The surface this nanobody covers on its target, a RelE/ParE family toxin of a type II toxin-antitoxin system from Flavobacterium, is mostly helical, with a strand from near the N-terminus alongside. It mixes aromatic and aliphatic side chains with several acidic ones.

Target sequence: MKRKHKFVITATATTDILEAFEYYEFAQSGLGIAFLQSLNLSYQSIDGSPEVYRKVFKNYRQAKLKRYPYVIVYYVKFNEIIVTRVFNTYQNPI

Starting nanobody (VHH): EVQLQASGGGLVQAGGSLRLSCAASGSILRILRLAWYRQSPGKERELVAKSLRHGTKQADSVKGRFTISNDAAKNTVDLQMNSLKPEDTAVYYCNAVPFTIKGRELDFDNVWGQGTQVTVSS

Modelled complex:
């Protein structure tokens, strides 16, 4: 019923996600998985209402990750959500 | 779908060596972690060693005796087991955390291979 978007994760965003996963998972087994679960919840929120999140530059938007100090940077193109970065907000202010 | 194929178990005398191998196949953007676990009778499955992009880590109980290595081009992970002890007797399982996109979600559910029995006799 509700329209759903296809998520596209760029190479740069994939690297961002891997670095965050490795940081948490190396500290303790399972923490990397918890980070990815939180990322999925944020993707579901973005998919539900992609236009409600604040624009940061041109058509790029940011959404804060739940329970983690990261933001997802994305833009919308037709029926796709293009995730371009996943940044730590304390180390990489946008 | 990601699949794991494990091999290399068997019977060996204490002090001996075995090499376990695990191959991952399927549609994968990336493998985030490869690992070996073991389960002895009456115990819970425990981590033996893991391999991440930036390093490896081993359980204290196998330090200096077991070495995990991987071949990223072939998506394989091996466990070299030296100086085996009867306490190492267990079913050994390989495990992967893939990174894929399935529909509208990230898919990183753990994938488990079939176990391979390692038996170390006195």

Residues are numbered sequentially along each chain, with no antibody numbering scheme. All structures and binding effects here are inferred by computation, not observed in experiments. Each step mutates the nanobody's parent sequence, meaning the best design so far. At the outset, the model cannot place the nanobody on the toxin with confidence.

The first step, E105M in CDR3, is expected to leave affinity about the same. Methionine removes a negative charge and adds a flexible hydrophobic chain, but neither version has a reliable pose, so there are no contacts to compare. Glu105 stays.

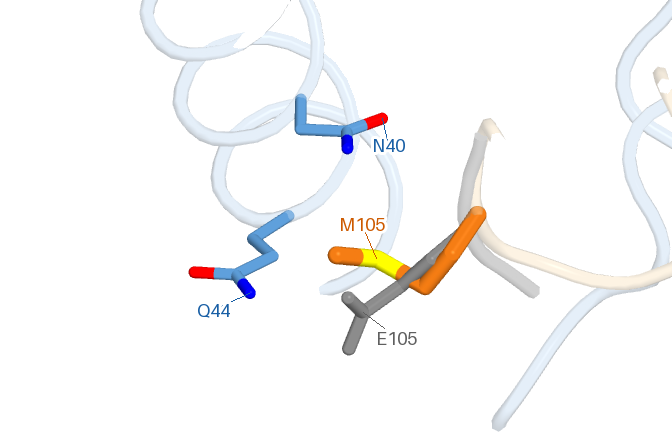
E105M near target Asn40 and Gln44, with the old side chain in gray, the new one in orange and target residues in blue. Each close-up shows one of several predicted models, with close polar atoms joined by dashes; the text counts only contacts that most of the models share.

L106A, next door, is expected to reduce affinity. Cutting leucine back to a methyl group may remove useful hydrophobic surface, although with the pose still uncertain this is only a guess. The starting sequence remains the parent.

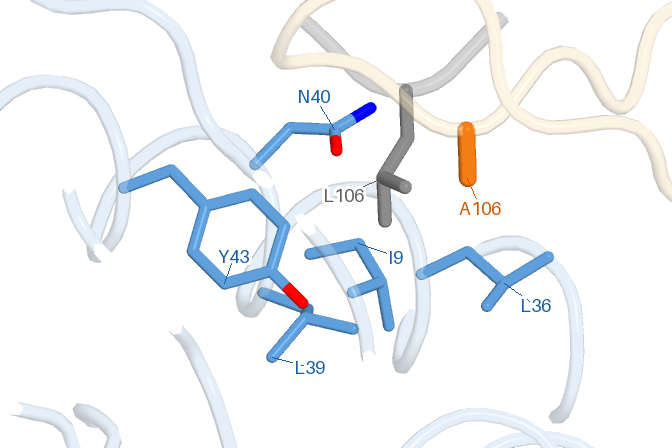
L106A with target Ile9, Leu36, Leu39, Asn40 and Tyr43.

Moving to CDR2, R53Y/K57I is expected to enhance affinity greatly. A defined pose now emerges, with Tyr53 against the target's Leu18 and Ile57 against its Phe26. Two flexible cations have become side chains that can cover exposed hydrophobic groups on a helix, which plausibly settles the loop. We cannot divide the credit between them, and both enter the parent sequence.

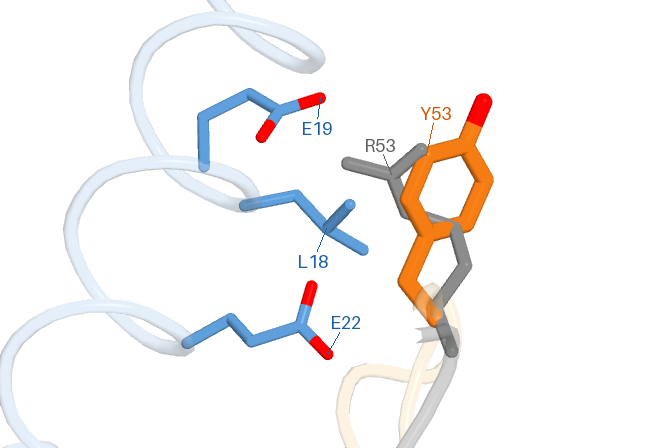
R53Y with target Leu18, Glu19 and Glu22.

With R104I/L106S in CDR3, a large reduction in affinity is expected. In the parent, Arg104 forms a salt bridge with target Asp47, while Leu106 lies against target Leu39, Asn40 and Tyr43 and hydrogen bonds to Asn40 through its backbone. The variant has no dependable pose. Isoleucine offers the carboxylate no polar partner and serine cannot fill the leucine's space, so either mutation could be responsible. Neither is kept.

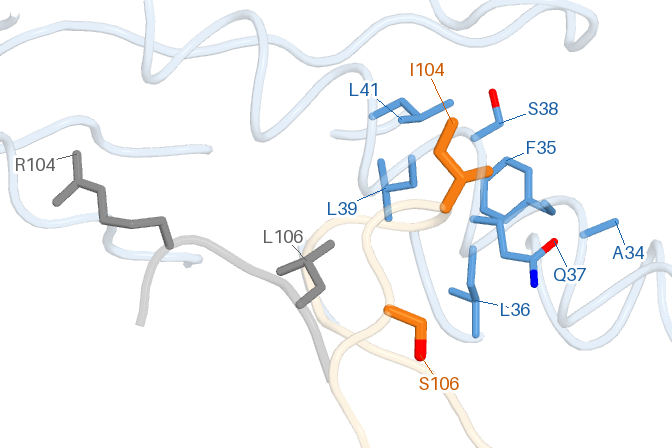
R104I/L106S laid onto the earlier design's pose, with target residues including Leu36, Gln37 and Leu39.

L106A/F108Q is expected to reduce affinity sharply. Besides Leu106, it removes Phe108, whose ring covers Ile33, Leu36 and Gln37 of the toxin, and the model can no longer settle on a pose. These two CDR3 residues seem to cover one largely hydrophobic stretch of helix, for which a methyl group and a polar amide are poor substitutes. The parent stands.

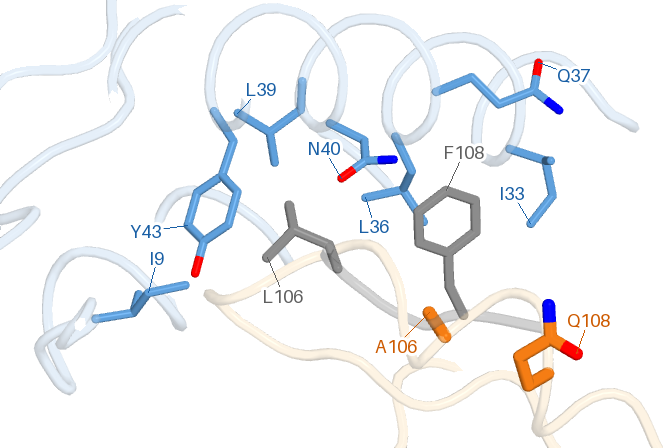
L106A/F108Q laid onto the earlier design's pose, with target residues including Ile33, Leu36, Leu39 and Tyr43.

For E105P, the expectation is much lower affinity. Glu105 only grazes target Asn40, Tyr43 and Gln44, so side-chain contacts hardly explain why the pose becomes uncertain. Proline restricts the backbone and removes its amide hydrogen, and between Arg104 and Leu106 it may misplace both neighbors. It is discarded.

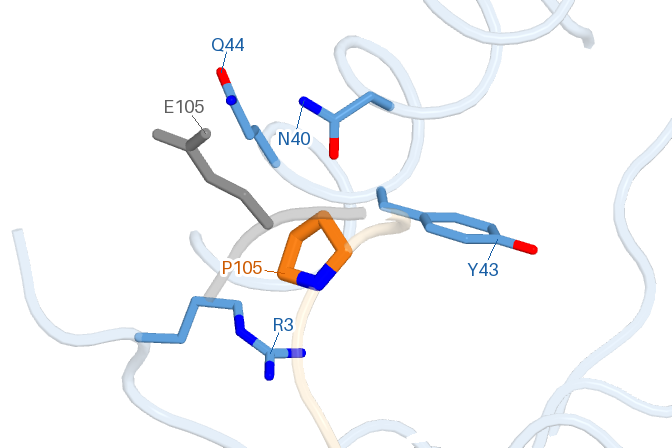
E105P with target Arg3, Asn40, Tyr43 and Gln44.

Back in CDR2, G55R is expected to enhance affinity. The glycine scarcely reaches target Glu22, whereas the arginine lies against Glu22 and Phe26 and makes a backbone hydrogen bond to Glu22. No salt bridge appears, so the benefit probably comes from added packing and a better seated loop.

The neighbors adjust too. Tyr53 gains contact with target Thr15 and its own backbone hydrogen bond to Glu22, and Arg33 in CDR1 meets target Phe21. Meanwhile His54 stops packing against Glu22, and Phe99 in CDR3 leaves target Leu36. Arg55 joins the parent sequence.

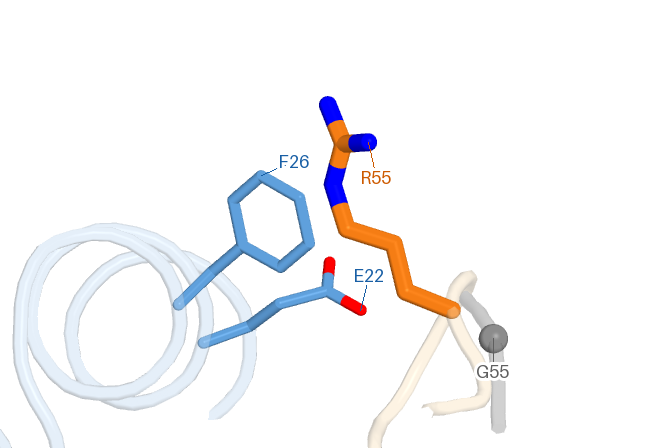
G55R with target Glu22 and Phe26.

I28E/H54R/V97L/R104S spans all three CDRs and is expected to enhance affinity. Position 28 has no consistent target contact before or after. Arg54 keeps the histidine's backbone hydrogen bond to Glu22 but loses a second hydrogen bond, and Leu97 meets the same target Phe21 and Ile33 as valine did, perhaps more snugly. Ser104 trades the salt bridge to Asp47 for a hydrogen bond, and rests against both Asp47 and target Phe7.

Elsewhere, the nanobody's Leu52 picks up Phe26, Tyr53 packs against Glu22, and Ile101 reaches Phe7. Its Leu32, Arg33 and Phe108 lose their packing with Leu36, Phe21 and Asn40, respectively. CDR3 may now fit the target's strand better, but no single mutation can be credited. All four are carried forward.

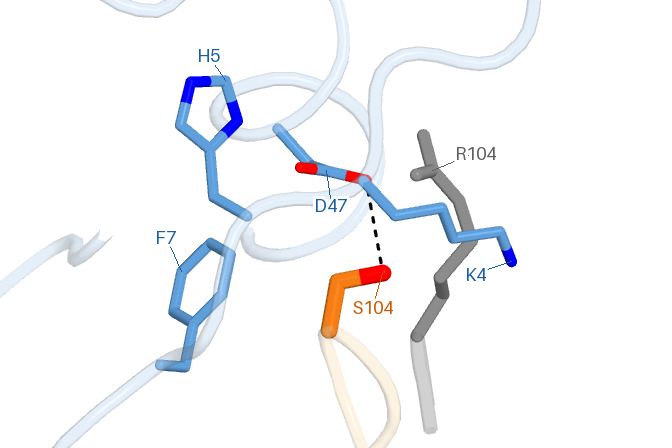
R104S with target Lys4, His5, Phe7 and Asp47.

T56A/F99E/G103Q/S104N is expected to reduce affinity substantially. Thr56 in CDR2 only brushes target Phe26, but the CDR3 positions do more: Phe99 covers target Ile17, Gly103 makes a main-chain hydrogen bond with the main chain of Phe7, and Ser104 bonds to Asp47. The variant has no convincing pose. A carboxylate against isoleucine and a side chain crowding the strand are both plausible causes, and the set is dropped.

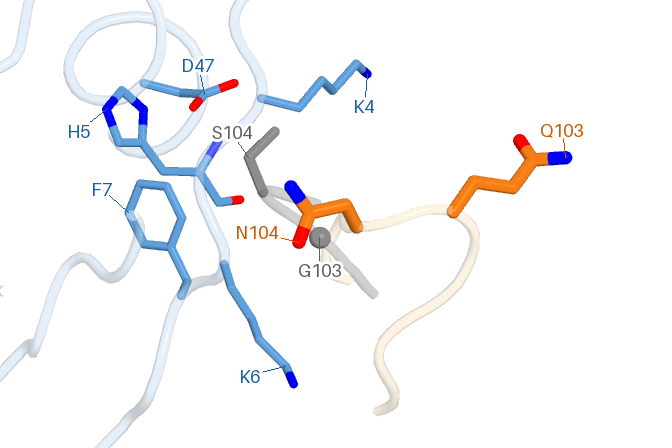
S104N and G103Q laid onto the earlier design's pose, with target residues including Lys6, Phe7 and Asp47.

Little change in affinity is expected from I101P. Proline keeps the isoleucine's contacts with Phe7 and Ile9 on the target's strand but does not reach Tyr43. The Ser104 hydrogen bond to Asp47 also goes, while Leu32 regains target Leu36 and Phe99 meets target Thr14. These shifts appear to balance, and the parent keeps Ile101.

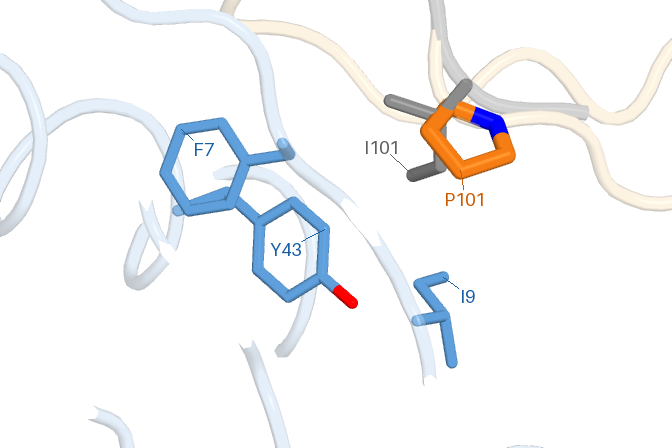
I101P with target Phe7, Ile9 and Tyr43.

S104R/F108W is expected to leave affinity roughly where it is. Arginine restores the salt bridge to Asp47 but brings its charge close to target Lys4, and tryptophan covers the same Ile33, Leu36 and Gln37 as phenylalanine. The nanobody's Leu97, Ile101 and Leu106 lose their packing with Ile33, Tyr43 and Asn40, respectively. The larger side chains seem to cost about what they bring, so neither is adopted.

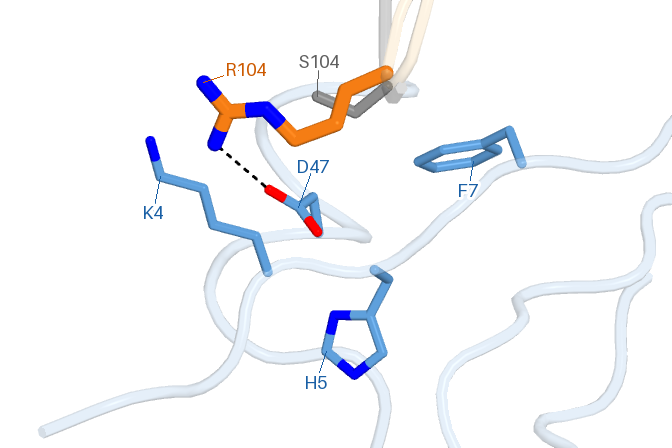
S104R with target Lys4, His5, Phe7 and Asp47.

In CDR1, R33S should have no appreciable effect on predicted affinity. Arg33 now only skims target Phe21 and Glu25, and serine still skims Phe21. The long cation apparently does little here, and the parent is unchanged.

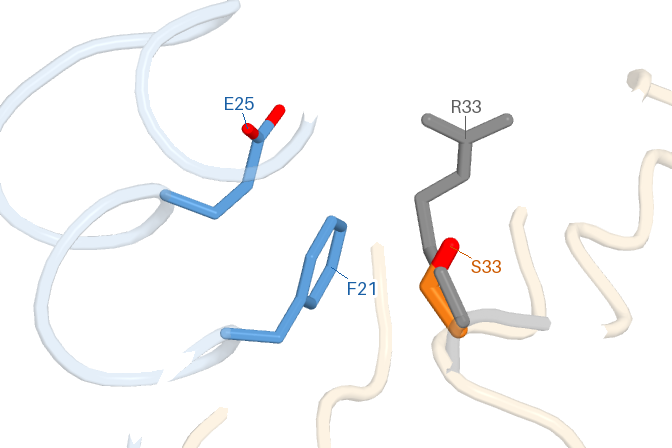
R33S with target Phe21 and Glu25.

F99L is expected to be neutral for affinity. Leucine sits against target Ile17 as phenylalanine does, while Leu32 gains contact with Leu36 and Ile101 loses Tyr43. This CDR3 position seems content with a hydrophobic side chain, aromatic or not. Phe99 is retained.

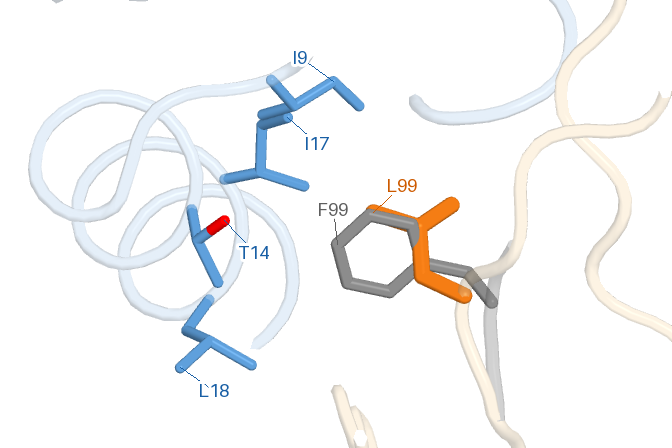
F99L with target Ile9, Thr14, Ile17 and Leu18.

After I57V in CDR2, expected affinity is essentially unchanged. Valine, one carbon shorter, still reaches target Phe26, and the nanobody's Lys50 gains a hydrogen bond to target Ser29. Either branched side chain seems adequate against the ring, and the parent keeps isoleucine.

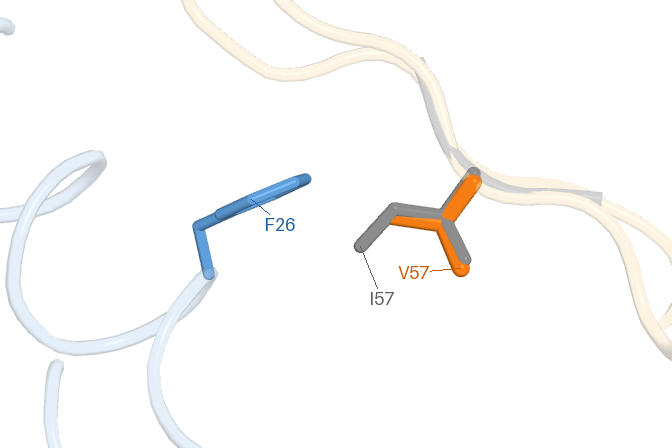
I57V with target Phe26.

I101P/K102G is expected to reduce affinity markedly. Of the isoleucine's partners Phe7, Ile9 and Tyr43, proline now holds only Ile9. Lys102 has no persistent target contact, and the glycine replacing it merely grazes Phe7 and Ile9. Ser104 loses both its packing and its hydrogen bond with Asp47.

Since I101P alone is neutral, the damage points to K102G, at least beside proline. A second glycine next to Gly103 may let this part of CDR3 loosen or change shape. The pair is rejected.

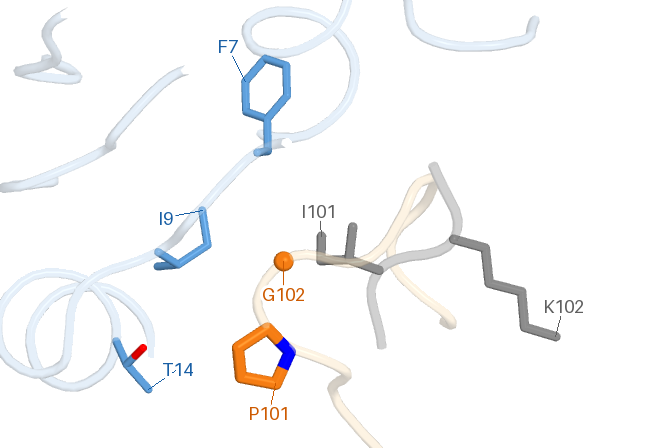
I101P/K102G, with the old binder laid onto the new pose and target Phe7, Ile9 and Thr14 drawn.

The CDR1 pair L29F/R33S is expected neither to enhance nor to reduce affinity. Position 29 makes no lasting target contact as leucine or phenylalanine, and Ser33 again just brushes Phe21. The added ring finds nothing on the toxin to cover, and the parent stays as it is.

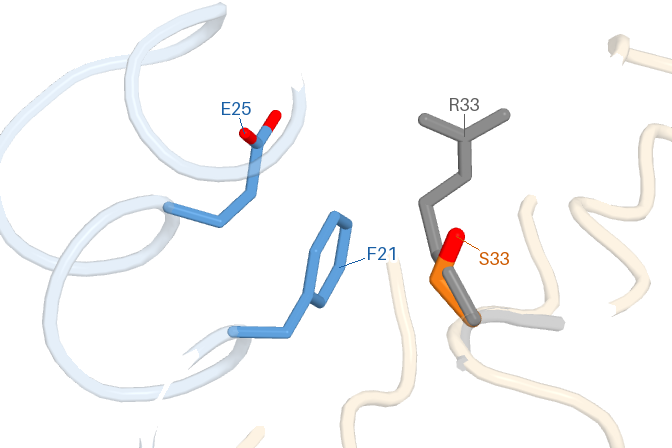
R33S with target Phe21 and Glu25.

R54K leaves expected affinity about level. Lysine makes the same backbone hydrogen bond to target Glu22 as arginine, as one would anticipate for a main-chain interaction, and it preserves the charge. Arg54 remains.

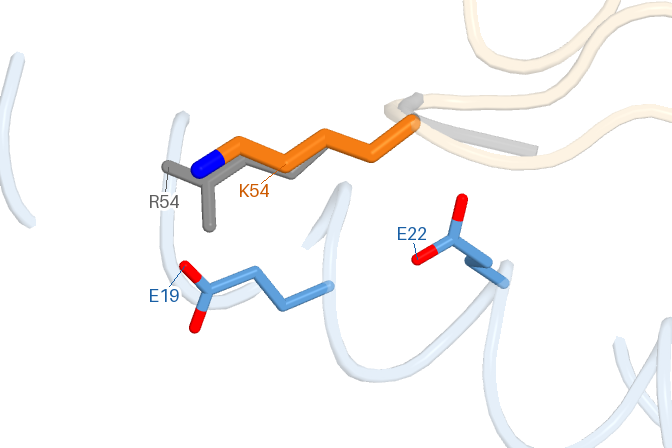
R54K with target Glu19 and Glu22.

From I31A/Y53M/I101L/G103A, a steep reduction in affinity is expected. Ile31 in CDR1 has only glancing contact with target Leu18, but Tyr53 spreads over Thr15, Leu18, Glu19 and Glu22, with a backbone hydrogen bond to the last. Ile101 and Gly103 hold CDR3 against the strand. No reliable pose survives. Losing the broad ring, altering the branching at 101 or adding a methyl at 103 could each contribute, and none is kept.

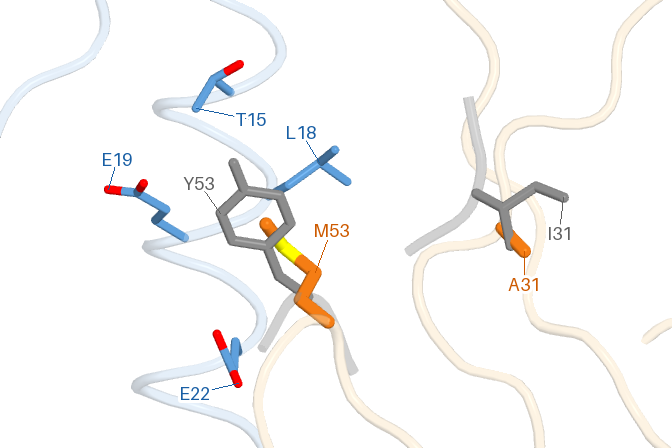
Y53M and I31A with target Thr15, Leu18, Glu19 and Glu22.

R30K/L97N/F99L/F108L is expected to reduce affinity by a wide margin. Arg30 in CDR1 hydrogen bonds to target Thr14 and the backbone of Ile9, whereas lysine keeps only the packing against Thr14. Asn97 leaves Phe21 and hardly meets Ile33, Leu99 only grazes Ile17, and Leu108 holds Ile33 and Leu36 but not Gln37.

Arg54 gains a salt bridge with Glu22, but Tyr53 loses Thr15 and its backbone hydrogen bond, and Ile101 loses Tyr43. F99L is tolerated alone, so the other three mutations, or the combined thinning of the hydrophobic contacts, are the likelier cause. The variant is set aside.

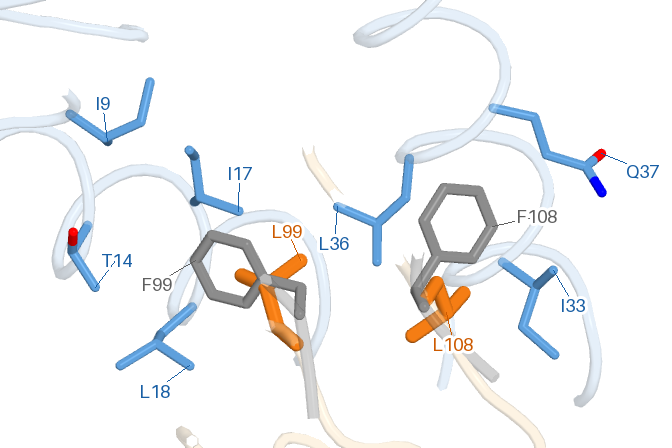
F108L and F99L with target residues including Ile17, Ile33, Leu36 and Gln37.

The best design overall is therefore the parent sequence from the eighth step, carrying I28E/R53Y/H54R/G55R/K57I/V97L/R104S. It has a confidently modelled interface and is expected to have far higher affinity than the start.

Final nanobody: EVQLQASGGGLVQAGGSLRLSCAASGSELRILRLAWYRQSPGKERELVAKSLYRRTIQADSVKGRFTISNDAAKNTVDLQMNSLKPEDTAVYYCNALPFTIKGSELDFDNVWGQGTQVTVSS

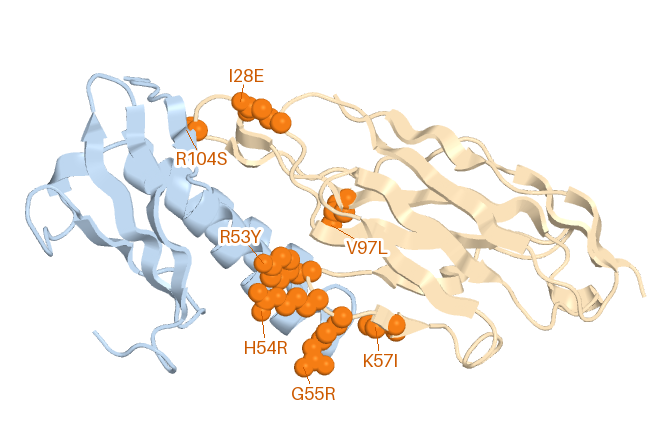
The whole final complex, with the target in pale blue, the binder in pale orange and side chains that differ from the start as orange spheres.

For this toxin, the predictions favor broad hydrophobic coverage of the helices, secured by hydrogen bonds that often use the backbone. In CDR2, that means an aromatic residue at 53 over target Leu18, a branched aliphatic one at 57 on Phe26, and arginine rather than glycine at 55. Leu52 adds packing, the backbone of 53 to 55 bonds to target Glu22, and Lys50 forms a salt bridge with Glu25. In CDR1, Leu32 covers target Leu18 and Phe21, and Arg30 supplies hydrogen bonds that lysine does not reproduce.

In CDR3, the predictions favor hydrophobic side chains at 97, 99 and 101, facing target Phe21 and Ile33, Ile17, and Phe7 and Ile9, respectively. They also favor leucine at 106 against Leu39 and Tyr43, and an aromatic ring at 108 over Ile33 and Leu36. Glycine at 103 bonds to the strand, and serine or arginine at 104 can partner Asp47.

The changes to avoid are shrinking Leu106, putting polar residues at 97, 99 or 108, adding a side chain at 103, and disturbing the loop with proline at 105 or glycine at 102. Most of these occur only in combinations, so their individual costs are uncertain. Positions 29 and 33 appear permissive, and conservative swaps at 54, 57 and 99 make little predicted difference.